# Designing a helical minibinder against a RiboL-PSP-HEPN domain

A lone phenylalanine sits among the leucines of a largely helical site on the target, a RiboL-PSP-HEPN domain-containing protein from Alphaproteobacteria. Acidic and basic side chains border this hydrophobic surface. The starting design, a minibinder of 70 residues, covers it mainly with its first two helices.

Target sequence: MPSAARLNFERHLLKDVDALIKAHREGLGRGRPPSVLTRSGTFLLCAAWELYCEEVLLESFSHILARCGAPTNLHLNVQKTLASAIKNEKSELAPLQLAGDGWKSYLNTLAETRVKQLNTPSVANITELFSRIVGVDVTPSLQPHEIRLKSFISKRGDIAHQGAQAGHVSITDLEADKLFICGLVVELDNFLIAPVQQISGHRPWNARR

Starting binder sequence: MSDAPTDRRERRFALLEVIRLLLKYLEQFTPEQIDQLDDLLDELMATNDLDEEARILAQIRAVVDEAARS

Co-folded model of the target and the binder:
Amino acid sequence: MPSAARLNFERHLLKDVDALIKAHREGLGRGRPPSVLTRSGTFLLCAAWELYCEEVLLESFSHILARCGAPTNLHLNVQKTLASAIKNEKSELAPLQLAGDGWKSYLNTLAETRVKQLNTPSVANITELFSRIVGVDVTPSLQPHEIRLKSFISKRGDIAHQGAQAGHVSITDLEADKLFICGLVVELDNFLIAPVQQISGHRPWNARR
Amino acid sequence: MSDAPTDRRERRFALLEVIRLLLKYLEQFTPEQIDQLDDLLDELMATNDLDEEARILAQIRAVVDEAARS
């Protein structure tokens, strides 16, 4: 089975996108149905990509932590992230949080906090997050797709300049975006297996096309 | 009365729920409700402000709830 994050993406979120596309092809809805359906599909697909990135990161890191005996066995970037986070705590007693297995609970909470702060699921932001939290370089999986992903993300108003034609989405655009994001999820999900296995000593999930 | 989401994660959950309800009640919207939804989705596409997004999602939810009761 692939990652739980990928299964959630494919089984739940993509199903809703496919239902929107089907409704559009069948001419369902009255008045101006194409705009409601294609815009909703684009929003849903963007949210699905964000959620997959968050979930697969946390799944990868949880797999590593469960098989890690000491914080010094983590990637140096993760050790620096931990050290920096505890140093910036205001409490004199903050370092006591790391005693025993407390460093695992602290890092899990930190990972969840940093994932919550992910503003835009761009190649740069996702790559930085995996490097600092998991200790994995996902550049080979994501960088070839940077221009296309930026184009997709800009359809939301979060990171792009919007002209007078903001929000126009054709059904052809939605279908192309769906195929692109699905392919990107497959590539990242399969890519993560080797580096996560190398760090943890155990395969996290199985590759699937 | 539902709370308006105020951070990106809460907004994402609200968006997913609203879209699923749009699909569920798609055949039950009047032409006036479809025009309202179309205008609200235009506003949603145009804004980057989280508070404005939350307000717009609440308005979309109200249209969906009205259709669900008809």
């Amino acid at each position: 089975m692939p990652s739980a994050a990928r299964l959630n993406f494919e089984r739940h979120l993509l199903k809703d996108v496919d239902a929107l596309i089907k409704a559009h092809r069948e001419g369902l809805g009255r008045g101006r149905p194409p705009s409601v359906l294609t815009r909703s599909g684009t929003f849903l697909l963007c949210a699905a990509w964000e959620l997959y990135c968050e979930e697969v990161l946390l799944e990868s890191f949880s797999h590593i932590l469960a098989r890690c005996g000491a914080p010094t066995n983590l990637h140096l970037n993760v050790q620096k992230t931990l050290a920096s986070a505890i140093k910036n705590e205001k409490s004199e007693l903050a370092p006591l949080q790391l005693a025993g297995d407390g460093w695992k609970s602290y890092l899990n909470t930190l990972a969840e906090t940093r994932v919550k702060q992910l503003n835009t699921p761009s190649v740069a932001n996702i790559t930085e997050l995996f490097s600092r939290i998991v200790g994995v370089d996902v550049t080979p999986s994501l960088q070839p797709h940077e221009i296309r992903l930026k184009s997709f993300i800009s359809k939301r108003g979060d990171i792009a300049h919007q002209g007078a034609q903001a929000g126009h989405v054709s059904i052809t655009d939605l279908e192309a975006d769906k195929l692109f994001i699905c392919g990107l999820v497959v590539e990242l999900d399969n890519f993560l297996i080797a580096p996560v296995q190398q760090i943890s000593g155990h395969r996290p999930w199985n590759a699937r096309r | 009365m539902s709370d308006a989401p105020t951070d990106r994660r809460e907004r994402r959950f609200a968006l997913l729920e609203v879209i699923r309800l749009l699909l569920k009640y798609l055949e039950q919207f009047t032409p006036e409700q479809i025009d309202q939804l179309d205008d609200l989705l235009d506003e949603l596409m145009a804004t980057n402000d989280l508070d404005e997004e939350a307000r717009i999602l609440a308005q979309i939810r109200a249209v969906v709830d009205e259709a669900a009761r008809s």

All structures and effects on binding described here are computed rather than measured, and they may be mistaken. Each trial alters the working design, meaning the best binder so far, and is judged against it.

## The first helix and the surface beneath it

The first trial changes binder isoleucine 19 to tyrosine, which is expected to hurt. Ile19, in the first helix, rests against the target's Leu20 and Leu44, whereas the variant cannot be placed on the target with confidence. A large ring with a polar tip may fit poorly beside these leucines.

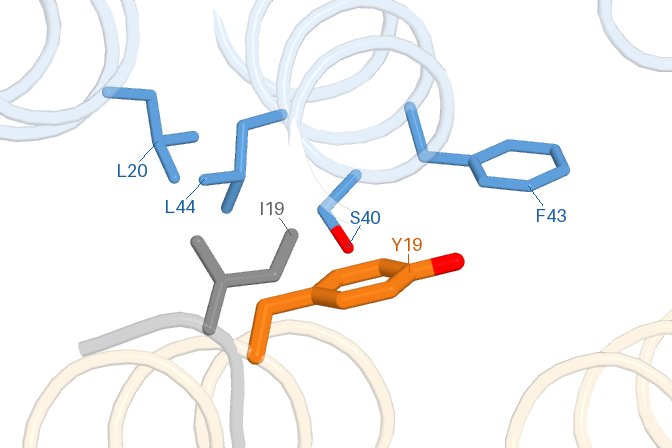
Isoleucine 19 to tyrosine, with the old side chain in gray, the new one in orange, and target Leu20, Ser40, Phe43 and Leu44 in blue. These views use one predicted model apiece and draw its polar contacts as dashes; only those that persist from model to model count as bonds in the text.

Changing arginine 8 to valine is also disfavored by the calculation. Near the start of the same helix, Arg8 forms a salt bridge with target Glu50. No reliable pose emerges for the variant, so the cause could be the lost charge, the shorter reach or valine's weak preference for helices.

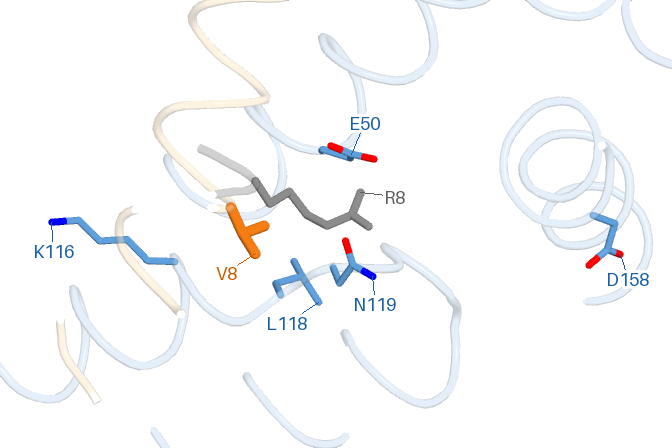
Arginine 8 to valine, with target Glu50, Lys116 and Asn119.

The next trial combines arginine 8 to tryptophan with leucine 16 to valine, and the pair is expected to make little difference. Trp8 gives up the salt bridge but lies against target Leu51, Glu54, Leu58, Val115 and Lys116. Further along the helix, Leu16 had contacted target Leu13 and Leu44, while the smaller valine only grazes these and Asp16. The binder also gains contacts with target Val36 and Arg156 and loses others, including the salt bridge from its Arg12 to target Glu54. Gains and losses may cancel, and neither change is kept.

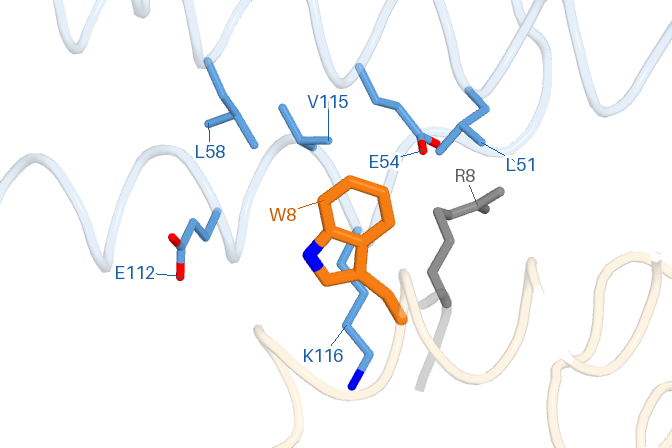
Arginine 8 to tryptophan, with the old binder laid onto the new pose beside target Leu51, Glu54, Leu58, Val115 and Lys116.

Arginine 9 to asparagine, made together with leucine 23 to isoleucine, is expected to hurt. Binder Arg9 has no lasting partner on the target, while Leu23 meets target Ala19 and Leu20. The variant has no dependable pose. Both replacements suit a helix less well than the originals, and isoleucine also reshapes a hydrophobic contact, so either could be responsible.

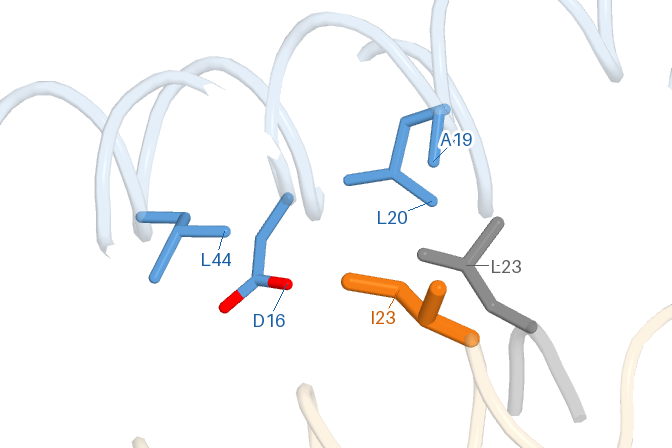
Leucine 23 to isoleucine, with target Asp16, Ala19, Leu20 and Leu44.

## The connecting loop, the second helix and the amino-terminal edge

A trial pairing leucine 26 to isoleucine with aspartate 38 to asparagine is favored by the calculation. In the loop after the first helix, Leu26 touched target Leu28, Gly29 and Leu37; isoleucine settles against Val36 and Leu37. In the second helix, Asp38 formed salt bridges with target Arg32 and Arg39 and a hydrogen bond to Ser35. Asparagine keeps the bond to Ser35, lies along Arg39 while hydrogen bonding to it, and bonds to the backbone of Val36.

An amide can both donate and accept hydrogen bonds, which may compensate for the lost charge, although neither change can be credited alone. Both enter the working design.

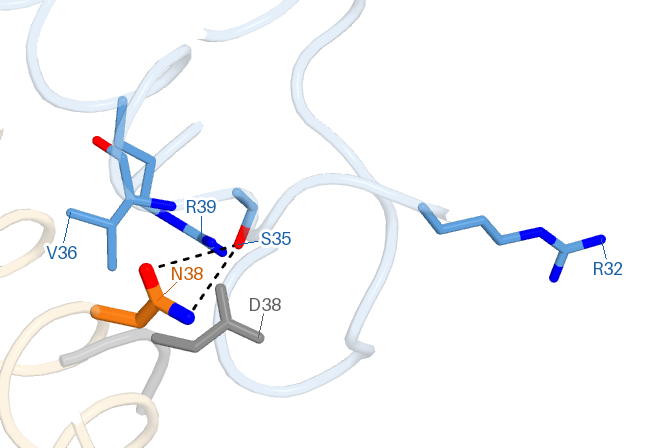
Aspartate 38 to asparagine, with target Arg32, Ser35, Val36 and Arg39.

On this new background, arginine 8 to tryptophan alone is neither favored nor disfavored. Arg8 now only brushes target Glu54 and Val115, whereas the indole ring covers Leu51, Leu58, Val115 and Lys116. Elsewhere, binder Ala46 reaches target Ala160 and binder Ile19 leaves target Leu44. The broader contact brings no net predicted gain, and arginine stays.

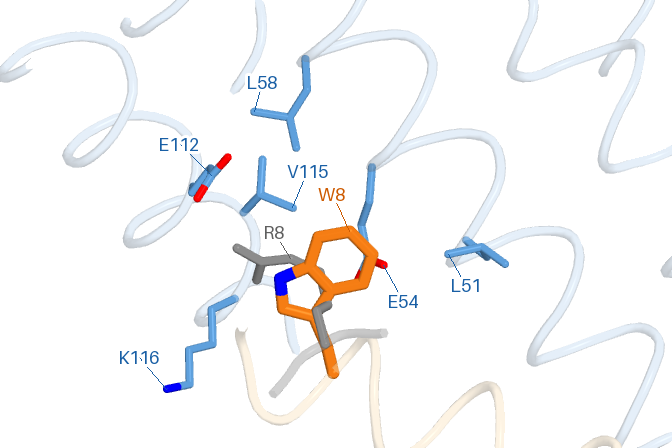
Arginine 8 to tryptophan, with the old binder superimposed on the new pose near target Leu51, Leu58, Val115 and Lys116.

Changing glutamate 27 to aspartate along with aspartate 42 to methionine is expected to hurt. In the loop, Asp27 replaces a faint contact with target Arg30 by a hydrogen bond to the backbone of Gly29. In the second helix, Met42 touches target Arg39 and Ala166 but loses the aspartate's salt bridge to Arg39 and its contact with Ile159. Binder Asn38 also stops resting against Arg39. A poorer fit around that arginine plausibly outweighs the new hydrogen bond, though the changes are not tested separately.

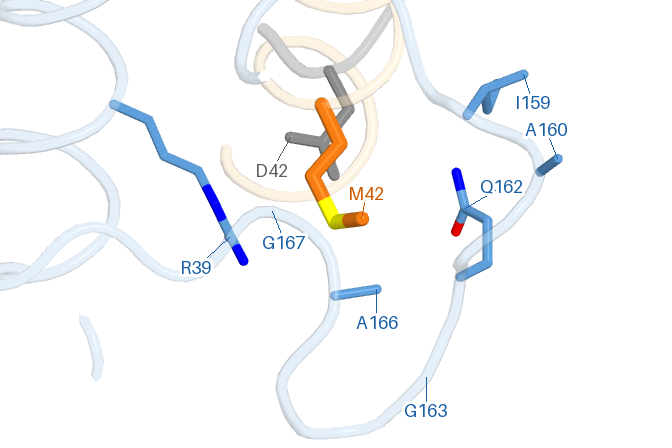
Aspartate 42 to methionine, with target Arg39, Ile159 and Ala166.

Aspartate 3 to glutamate leaves the prediction about where it was. Asp3, in the binder's amino-terminal loop, has no stable target contact, and the longer glutamate reaches target Lys116. A contact from a presumably mobile end may be worth little, and the change is not carried forward.

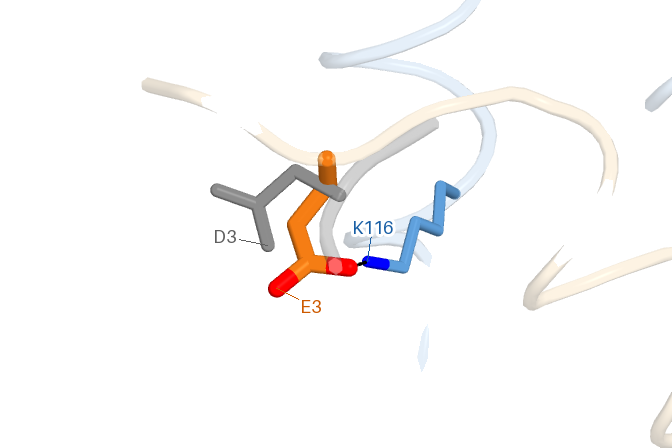
Aspartate 3 to glutamate, with the old binder laid onto the new pose beside target Lys116.

Leucine 22 to glycine, combined with isoleucine 34 to valine, is disfavored. In the working design, these residues converge on target Val36 from the first and second helices. The variant yields no trustworthy pose. Both changes remove hydrophobic surface, and glycine may additionally loosen the first helix.

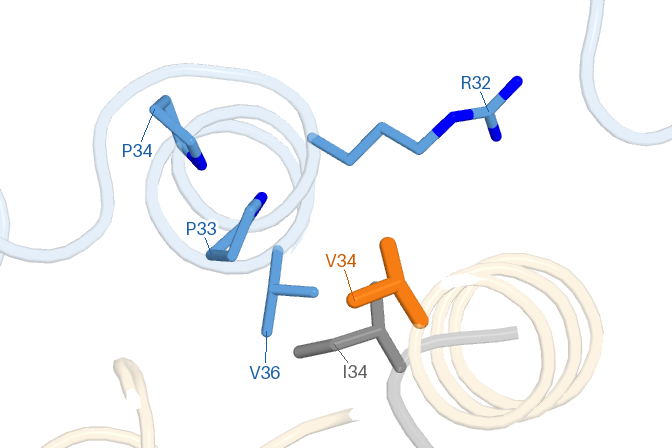
Isoleucine 34 to valine, with target Arg32, Pro33, Pro34 and Val36.

Back in the connecting loop, isoleucine 26 to proline is expected to hurt. Proline keeps none of the isoleucine's contact with target Val36 and Leu37, and the binder shifts. Its Ile19, Ile34 and Asn38 lose their close fit against target Leu44, Val36 and Arg39, respectively. New contacts, from binder Arg8 to the backbone of target Lys116 and from Asn38 to target Val36, apparently do not compensate. The loop's hydrophobic side chain may therefore help position both helices.

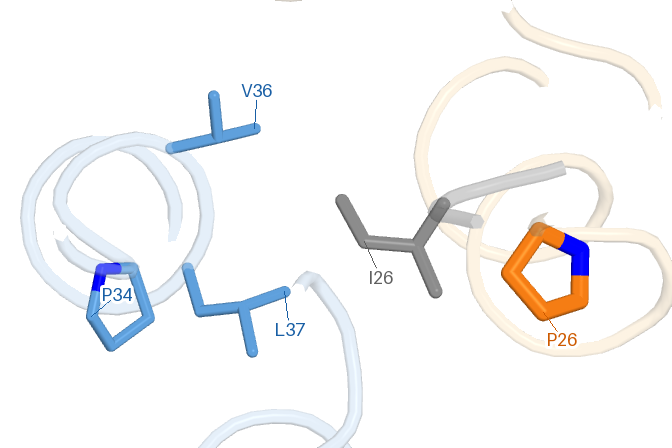
Isoleucine 26 to proline, with target Pro34, Val36 and Leu37.

## The hydrophobic center and its polar borders

Changing leucine 23 to methionine is disfavored by the calculation. Both side chains meet target Ala19 and Leu20, so the contacts do not explain the result. One possibility is that the more flexible methionine costs more to hold in place.

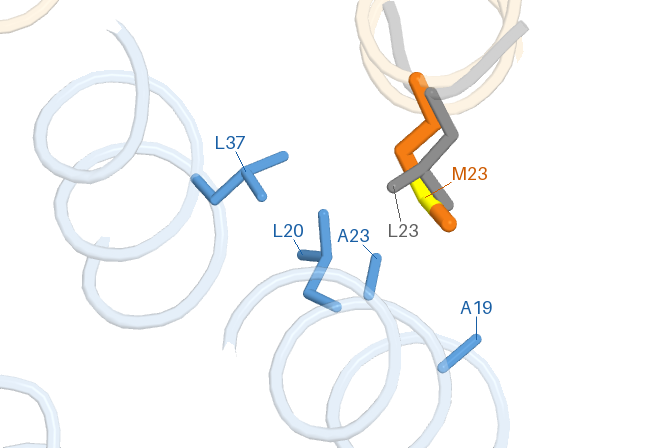
Leucine 23 to methionine, with target Ala19, Leu20, Ala23 and Leu37.

Together, arginine 20 to glutamine and leucine 22 to lysine are expected to hurt greatly. The former removes a salt bridge to target Asp16, and the latter puts a charge where leucine met target Val36. Burying lysine against a nonpolar surface is a plausible penalty, but without a credible pose or separate trials the blame cannot be assigned.

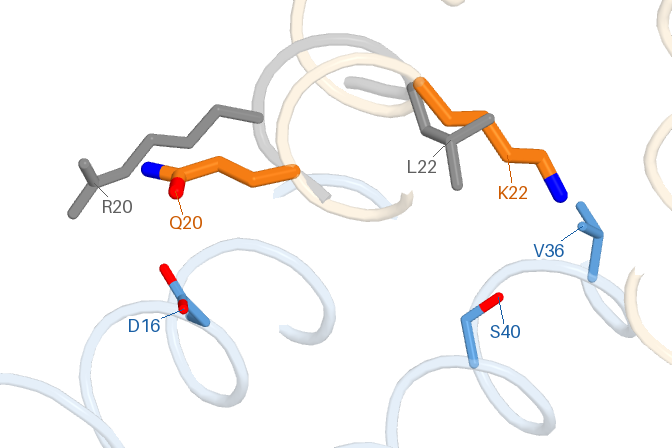
Arginine 20 to glutamine and leucine 22 to lysine, with target Asp16, Val36 and Ser40.

Serine 2 to aspartate with asparagine 38 to histidine is disfavored. Binder position 2 has no persistent contact in either form. His38 hydrogen bonds to target Arg32, Ser35 and Arg39 and touches Val36, but lacks the asparagine's bond to the Val36 backbone. Meanwhile, binder Ile34 loses target Val36, and binder Leu41 and Asp42 no longer lie against target Arg39. The bulkier ring may make its contacts at its neighbors' expense.

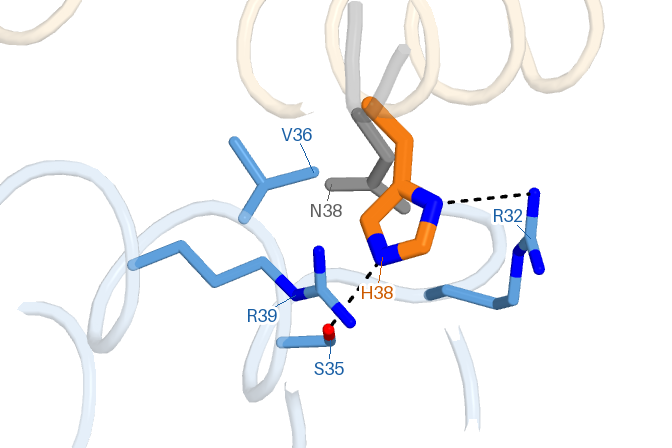
Asparagine 38 to histidine, with target Arg32, Ser35, Val36 and Arg39.

When methionine 45 to arginine accompanies glutamate 53 to leucine, the calculation strongly disfavors the result. Met45, in the second helix, covers target Thr42 and Phe43, while Glu53, in the third, only skims Phe43. The variant cannot be placed reliably. Arginine would bring positive charge to a largely nonpolar contact near target Arg39 and Arg156, although removing the glutamate may contribute too.

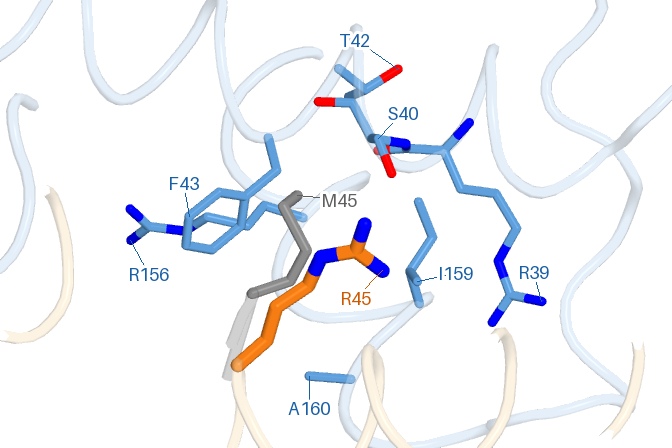
Methionine 45 to arginine, with target Arg39, Thr42, Phe43, Arg156 and Ile159.

## The middle of the first helix

Changing leucine 16 to serine is expected to help greatly. Leucine touched target Leu13, whereas serine hydrogen bonds to target Asp16, which loses its salt bridge with binder Arg20. Other contacts along the helix rearrange: binder Ala4 reaches target Glu112, binder Arg8 lies against target Leu51 and Glu55, and binder Ile19 leaves target Ser40.

A small hydroxyl-bearing residue probably suits the nearby carboxylate and lets the helix seat differently. Valine, tried here earlier in a pair with no net effect, is also smaller than leucine but offers no such hydrogen bond. Ser16 joins the working design.

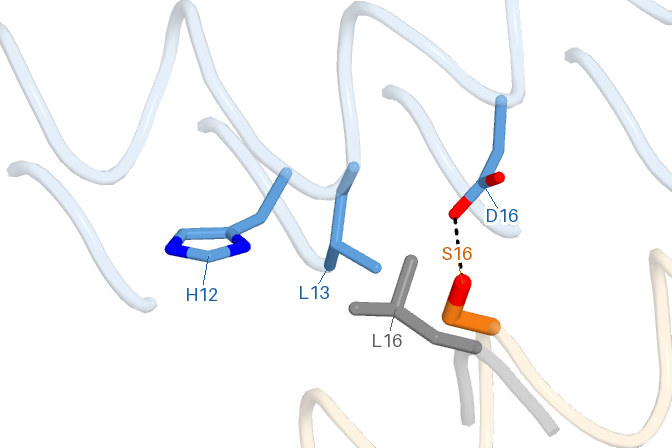
Leucine 16 to serine, with target His12, Leu13 and Asp16.

Arginine 12 to lysine is heavily disfavored. Binder Arg12 now stretches along target Asn8, His12 and Leu13 and forms a salt bridge with Glu55. Lysine instead lies by target Ala47, Glu50 and Leu51, pairing with Glu50. Binder Arg8 no longer rests against target Glu55, while binder Ile19 and Arg20 return to target Ser40 and Asp16. This partial reversal of the preceding rearrangement suggests that it depends on arginine's reach and broad guanidinium group, beyond charge alone.

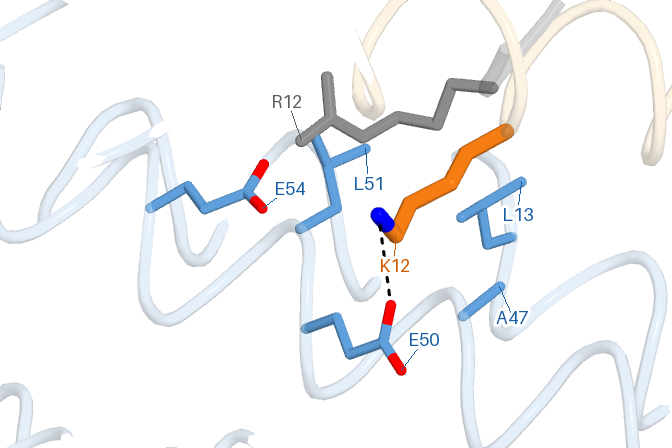
Arginine 12 to lysine, with the old binder overlaid on the new pose near target Leu13, Ala47, Glu50, Leu51 and Glu54.

## The interface as a whole

The best design carries leucine 16 to serine, leucine 26 to isoleucine and aspartate 38 to asparagine. The calculation strongly favors it over the starting design and predicts its interface with confidence.

Final binder sequence: MSDAPTDRRERRFALSEVIRLLLKYIEQFTPEQIDQLNDLLDELMATNDLDEEARILAQIRAVVDEAARS

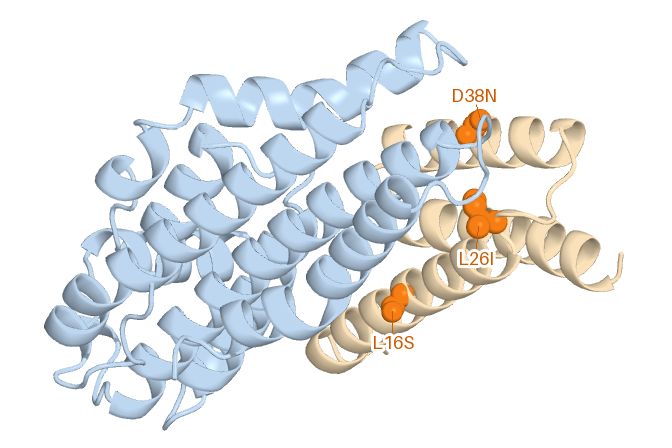
The final complex, with the target in pale blue, the binder in pale orange and the side chains that differ from the start as orange spheres.

The predictions favor a hydrophobic center with closely matched shapes. Binder Leu15, Leu44 and Met45 surround target Phe43; binder Ile19 and Leu23 cover target Leu20 and its neighbors; and binder Ile26, Ile34 and Leu41 gather around target Val36.

At the borders, they favor specific polar partners: a small hydrogen bond donor at binder position 16 for target Asp16, arginine at 12 for target Glu55, and an amide at 38 with a carboxylate at 42 around target Arg39. The evidence for positions 38 and 42 comes only from paired changes. Binder position 8 accepts a large side chain, either arginine or tryptophan, although extra contact there or at position 3 brings no expected benefit.

The predictions argue against valine at binder position 8, lysine at 12, tyrosine at 19, methionine at 23 and proline at 26. With the uncertainty of paired changes, they also discourage shrinking the side chains that face target Val36, or placing positive charge against that valine or Phe43.